Biochemist: The target is the addiction module toxin RelE: MTTSESTPSQRGPYGLLFLPQAWDEWRALDGSIRKALKSLLIKRLVHPHAPGSALKDELAGLYKIKLLRHGIRLTYRVDDGVLVVIVFCVGKREGALAYRITLVRLKQAKAAGNGLALKSASA

The starting nanobody, numbered sequentially along its chain, is: QLQLVESGGGLVQAGGSMRLSCAASGTISYYEMGWHRQAPGKQRELVAKILGGITYYDDSVKGRFTISRDNTKNTVYLQMNSLKVEDTAVYYCAAEDTLDPDLEYWGQGTQVTVSS

In silico complex, binder last:
């Protein structure tokens, strides 16, 4: 009998990470807004490459989620290599500002050369 | 409410290997899953954690322990190789909701005893 450890689970929903600045923004959201965004994020993690939400130009490869009634925008990147969605920006912002902040953070992440790493758990 | 049940612990001789499993009652894909351990008289400490395909290990177990997950089975594993007497502890599976970190869940633990 061959012991096959062959098939990692590749088809599950993606994991979710936040940039530190995006995490601070997430925690600052009103609770009802955070609950609504949580539902949308969990759903998006199943198929995070959503063409209708794709960003353009220097933000190509990133995506958005909007809560238009609340003026809330969330931007994220998908890393297919480690199966995670990374939130870059979230908050009540005008569209152009949200995308400018996202671009600054994208450039900072590239310049630092940071790989993705889990932070120590708060215990 | 997520429930976690550990299994696979027991007695093993130093130098041996053991695999722990943690079965979850629901989807774990967006949870940060981890293994912690508590030796007698010591504080509980983080051993390893995983989110998506990204892993973290305490320095004391790097190269010897491997954490992995199977999202379709809602299960997390800890493969422990080259076991040492100091690895003796109760091992706990933990899950942290990445969107609401105040929501964390713990199993009841499984004993691992490494004899010399």
């Amino acid at each position: 009998m061959t012991t096959s450890e062959s098939t990692p689970s590749q088809r599950g929903p993606y994991g979710l990470l936040f940039l530190p600045q995006a995490w601070d923004e997430w925690r600052a959201l009103d609770g009802s807004i955070r609950k609504a965004l949580k539902s949308l994020l969990i759903k998006r993690l199943v198929h995070p490459h959503a063409p209708g939400s794709a960003l353009k130009d220097e933000l190509a490869g990133l995506y958005k989620i909007k809560l238009l009634r609340h003026g809330i925008r969330l931007t994220y990147r998908v890393d297919d290599g480690v199966l995670v969605v990374i939130v870059f920006c979230v908050g009540k912002r005008e569209g152009a500002l949200a995308y400018r902040i996202t671009l600054v953070r994208l450039k900072q992440a590239k310049a630092a050369g940071n790989g993705l790493a889990l932070k120590s758990a708060s215990a | 409410q997520l429930q976690l049940v550990e299994s696979g612990g027991g007695l093993v001789q130093a130098g041996g290997s053991m695999r722990l499993s943690c079965a979850a009652s629901g989807t774990i894909s967006y949870y940060e899953m981890g293994w912690h351990r508590q030796a007698p008289g010591k504080q509980r400490e983080l051993v390893a954690k995983i989110l998506g395909g990204i892993t973290y290990y305490d320095d004391s177990v790097k190269g010897r322990f491997t954490i992995s997950r199977d999202n379709t089975k809602n299960t997390v594993y800890l493969q422990m190789n080259s076991l040492k007497v100091e690895d003796t502890a109760v091992y706990y599976c933990a899950a942290e909701d990445t969107l609401d970190p105040d929501l964390e869940y713990w199993g009841q633990g499984t004993q691992v005893t490494v004899s010399s």

Structural biologist: All the structures and effects on binding here are computed predictions, not laboratory measurements.

Biochemist: The first step is P101I, in the nanobody's CDR3. What happens?

Structural biologist: It ranks worse than the start. P101 rests against target W23, whereas with isoleucine the nanobody cannot be placed reliably. Proline's rigid ring may help hold the loop in shape.

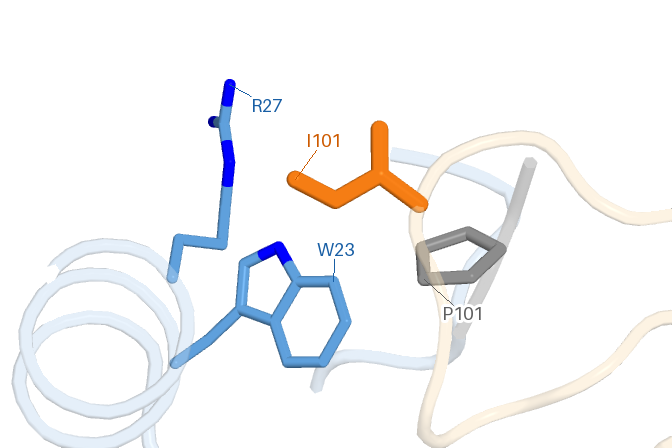
P101I beside target W23 and R27, with the old side chain gray, the new one orange and target residues blue. Here and below, any dashes link polar atoms that lie close in one sampled model; the text goes by what most predictions agree on, which may be fewer bonds.

Biochemist: What about T98S together with P101Y, both in CDR3?

Structural biologist: The pair is inferior by the score. T98 only grazes target L16 and W23, while P101 leans on that tryptophan. The mutant has no dependable binding arrangement, and neither mutation can be blamed alone.

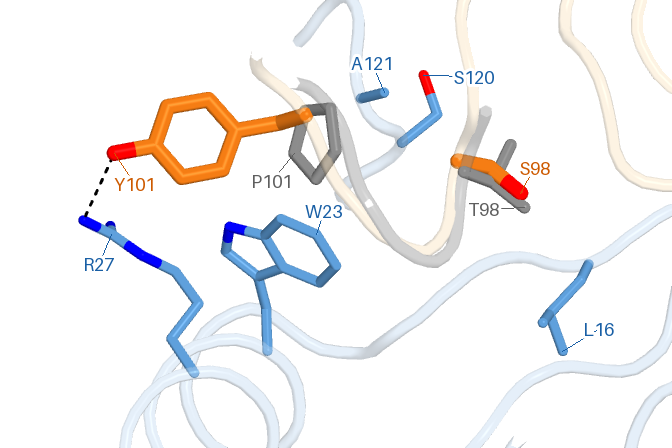
P101Y and T98S with target L16, W23, R27, S120 and A121.

Biochemist: And G53F, in CDR2?

Structural biologist: It ranks far worse. G53 makes a backbone-to-backbone hydrogen bond with target V82, and with phenylalanine no convincing complex emerges. A large, rigid ring may be hard to accommodate there.

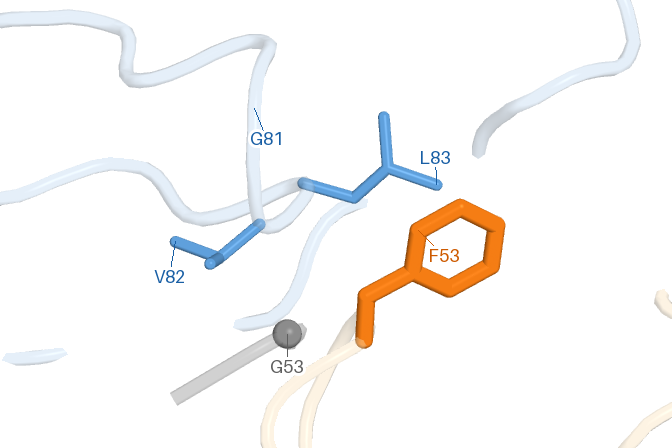
G53F next to target G81, V82 and L83.

Biochemist: How does I50W, also in CDR2, fare?

Structural biologist: It is predicted to be very harmful. I50 merely brushes target L118, and the mutant's placement is uncertain. So slight a contact explains little; perhaps bulky tryptophan disturbs the nanobody's own packing.

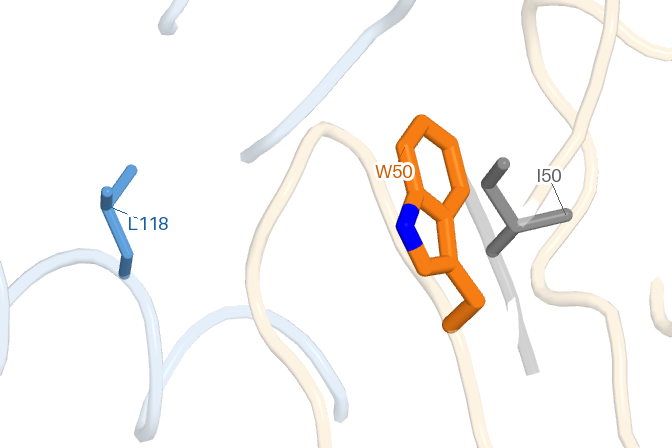
I50W near target L118.

Biochemist: What does T98I do in CDR3?

Structural biologist: It ranks worse. Where threonine skims target L16 and W23, isoleucine presses against L16 and K119, and the nanobody shifts on the target. That movement may offset the closer packing.

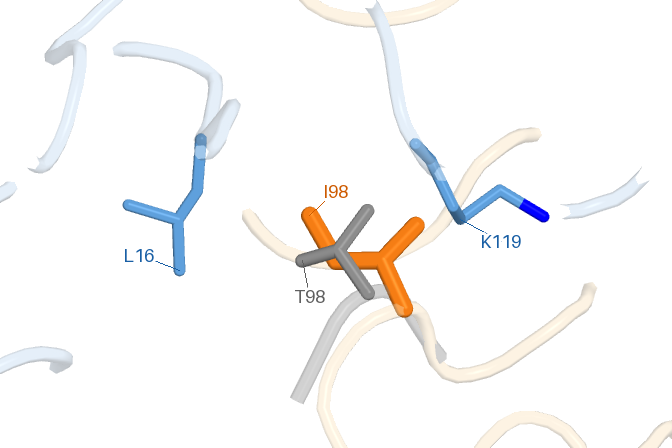
T98I with target L16 and K119.

Biochemist: What comes of Y56D, in CDR2?

Structural biologist: It is predicted to be harmless, but offers no gain. Tyrosine lies against target L118, while aspartate finds no lasting contact, so the ring seems dispensable.

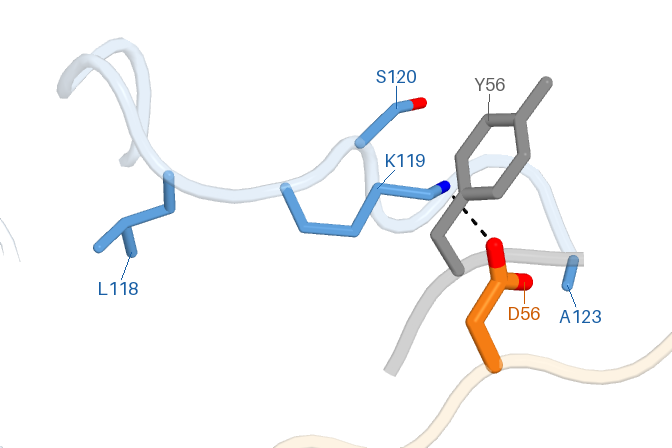
Y56D with target L118, K119, S120 and A123.

Biochemist: And Y56S?

Structural biologist: It ranks about level, so the start remains the working design. Serine also gives up target L118. The nanobody shifts, its E32 hydrogen-bonding to target S122 and its P101 meeting target A121, with no net benefit.

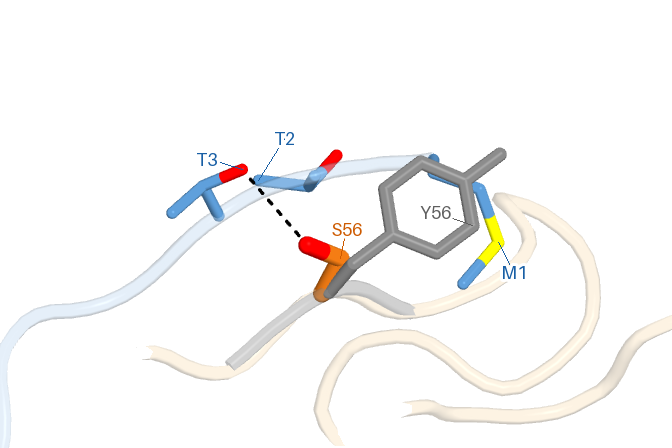
Y56S with target M1, T2 and T3, the old binder superimposed on the new pose.

Biochemist: What about L99F, in CDR3?

Structural biologist: It ranks far better and becomes the working design. Leucine sits among target L16, F18, W26, K38 and I42. Phenylalanine keeps these neighbours and also reaches L41, though a backbone hydrogen bond to W26 drops out. The nanobody's Y30 gains packing against target L16 and L45, and its T98 against L16. The larger ring probably fills this mostly hydrophobic pocket more completely.

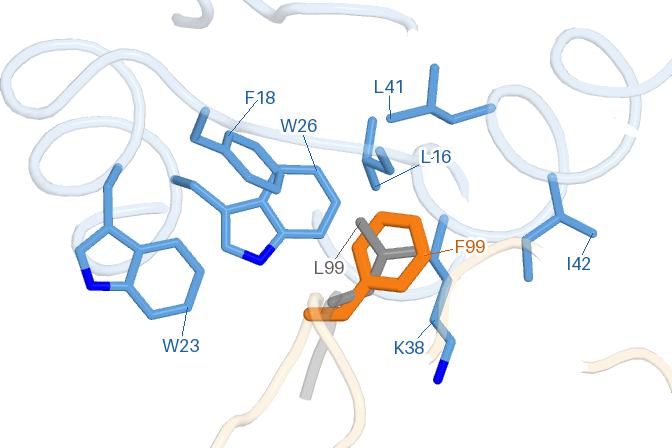
L99F among target L16, F18, W23, W26, K38, L41 and I42.

Biochemist: With F99 in place, how does P101I do?

Structural biologist: It is inferior to the working design by the score. Isoleucine still touches target W23, but the nanobody's Y30 loses target L16, and its T98 loses L16 and F18. That again suggests proline supports the surrounding interface.

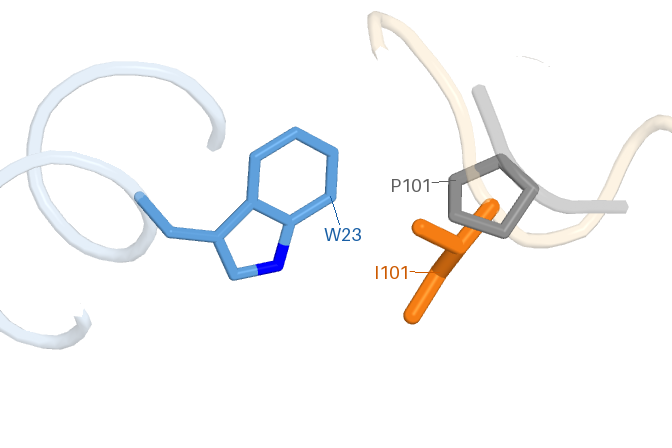
P101I beside target W23.

Biochemist: And T98I on this background?

Structural biologist: The ranking hardly changes, and the mutation is not kept. Either side chain contacts target L16 and F18, while the nanobody's Y30 lets go of target L45. Extra hydrophobic bulk here seems to buy nothing.

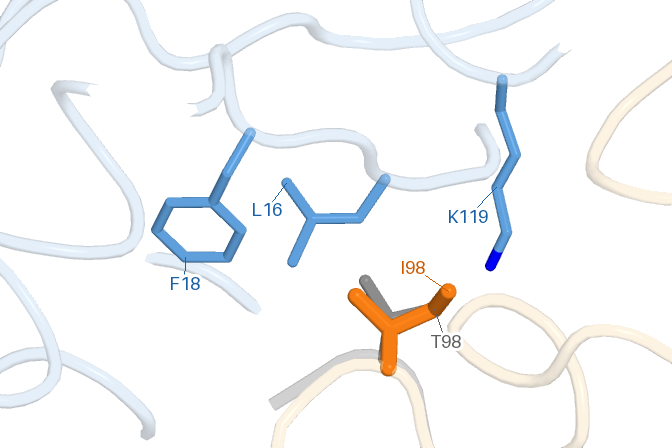
T98I with target L16, F18 and K119.

Biochemist: What happens with E32N, in CDR1?

Structural biologist: It is predicted to be harmful. Glutamate lightly touches target L118 and S120; the shorter, neutral asparagine grazes only S120. Packing is also lost between nanobody Y30 and target L16, and between nanobody T98 and target F18, so the cost may be indirect.

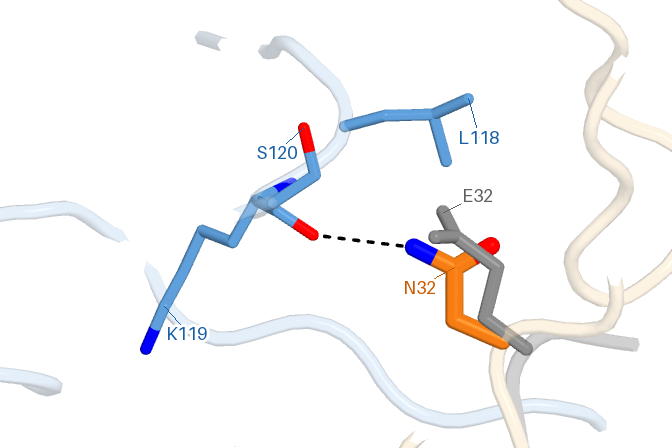
E32N near target L118, K119 and S120.

Biochemist: And Y30M, in the same loop?

Structural biologist: That step ranks far worse. Tyrosine spreads across target L16, K38, I42 and L45, but methionine retains only I42. CDR3 loosens too, with T98 losing target L16 and F18, and F99 losing F18. A slender, flexible chain apparently cannot replace the broad ring.

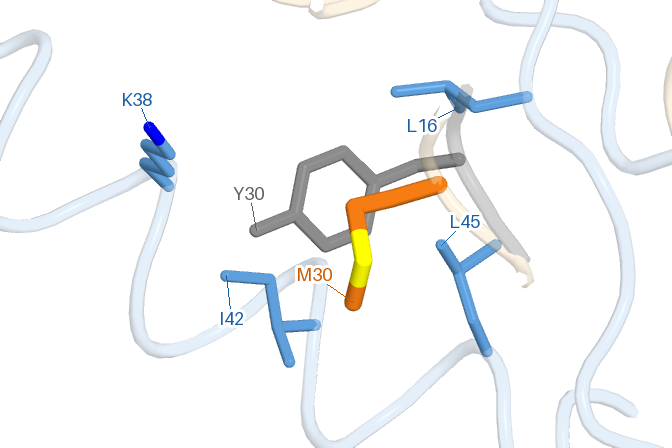
Y30M with target L16, K38, I42 and L45.

Biochemist: How about G53L, in CDR2?

Structural biologist: It is superior by the score and joins L99F in the working design. Leucine preserves the backbone hydrogen bond with target V82 and adds packing against V82 and L83, although nanobody Y30 loses target L16. It may fit this nonpolar patch more easily than phenylalanine, but G53F appears only without F99, so the comparison is imperfect.

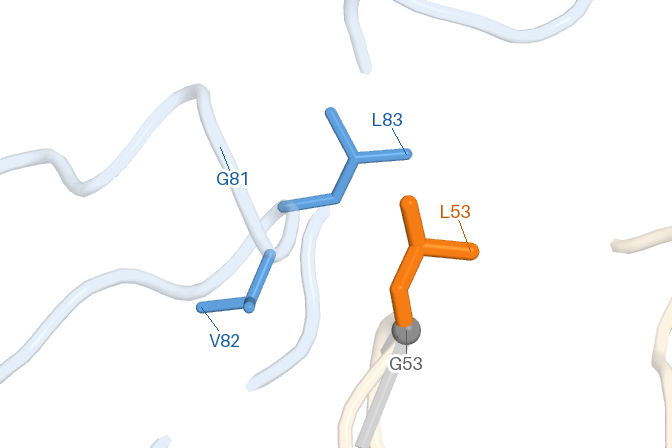
G53L next to target G81, V82 and L83.

Biochemist: What do S29N in CDR1 and T98S in CDR3 do together?

Structural biologist: They are predicted to be helpful, and both are carried forward. N29 keeps serine's contact with target P13 and adds a hydrogen bond to the backbone of target Y14. S98 stays against target L16 and now hydrogen-bonds to its backbone, while both it and nanobody F99 lose target F18. The new bonds plausibly outweigh that loss, but the credit cannot be divided.

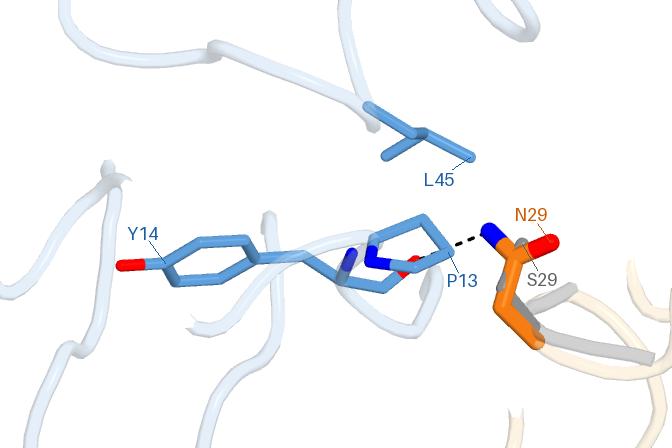
S29N with target P13, Y14 and L45.

Biochemist: And L51Y in CDR2 with D100G in CDR3?

Structural biologist: Together they rank far worse. L51 nestles against target G15, L17 and L118; tyrosine instead contacts L16 and L17 and hydrogen-bonds to the L16 backbone. Position 100 only brushes target W23 either way. The nanobody shifts, and its I54, S98 and P101 lose their packing against target L118, L16 and W23, respectively. Tyrosine's bulk, glycine's flexibility or both could be responsible.

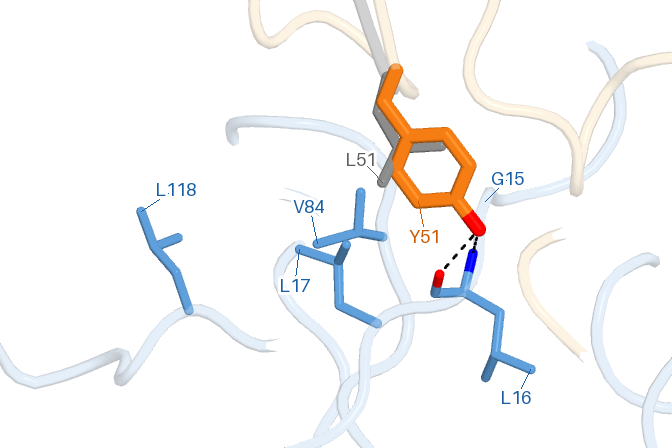
L51Y among target G15, L16, L17, V84 and L118.

Biochemist: What does L53I do in CDR2?

Structural biologist: It ranks worse, so leucine stays. Isoleucine retains the backbone bond and packing with target V82 but misses L83. Branching closer to the backbone probably gives it less suitable reach.

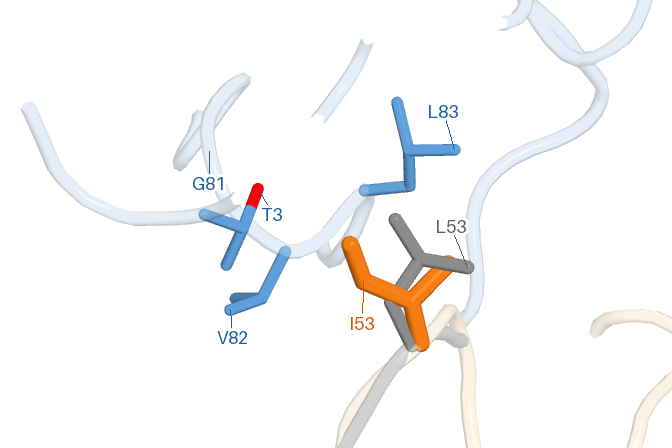
L53I with target T3, G81, V82 and L83.

Biochemist: Which design is best overall?

Structural biologist: The one carrying S29N, G53L, T98S and L99F, which ranks far better than the start and has a confidently predicted interface: QLQLVESGGGLVQAGGSMRLSCAASGTINYYEMGWHRQAPGKQRELVAKILGLITYYDDSVKGRFTISRDNTKNTVYLQMNSLKVEDTAVYYCAAEDSFDPDLEYWGQGTQVTVSS

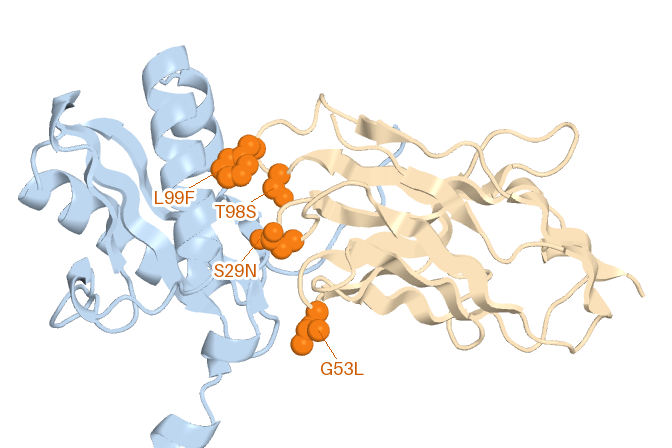
The whole final complex, with the target pale blue, the binder pale orange and the side chains changed by S29N, G53L, T98S and L99F as orange spheres.

Biochemist: So what does this target want from a binder?

Structural biologist: The predictions favor well-fitted hydrophobic side chains bordered by hydrogen bonds to the target's backbone. Two nanobody aromatics stand out: F99 among target L16, W26, K38, L41 and I42, and Y30 against the helical I42 and L45. Nearby, the nanobody's D97 forms a salt bridge with target K38, and its P101 rests on target W23.

In CDR2, the favored design uses aliphatic side chains: L51 against target L17 and L118, L53 against V82 and L83, and I54 against V82, V84 and L116 to L118. The small polar N29 and S98, favored as a pair, bond to the target backbone at Y14 and L16, as the nanobody's K49 and framework N71 do at K119 and P13. Position 56 appears tolerant.

The predictions argue against replacing the nanobody's P101, and against methionine at 30, asparagine at 32, tryptophan at 50, phenylalanine or isoleucine at 53, and L51Y combined with D100G. Isoleucine at 98 is at best neutral, so added bulk is expected to help only where its shape suits the target.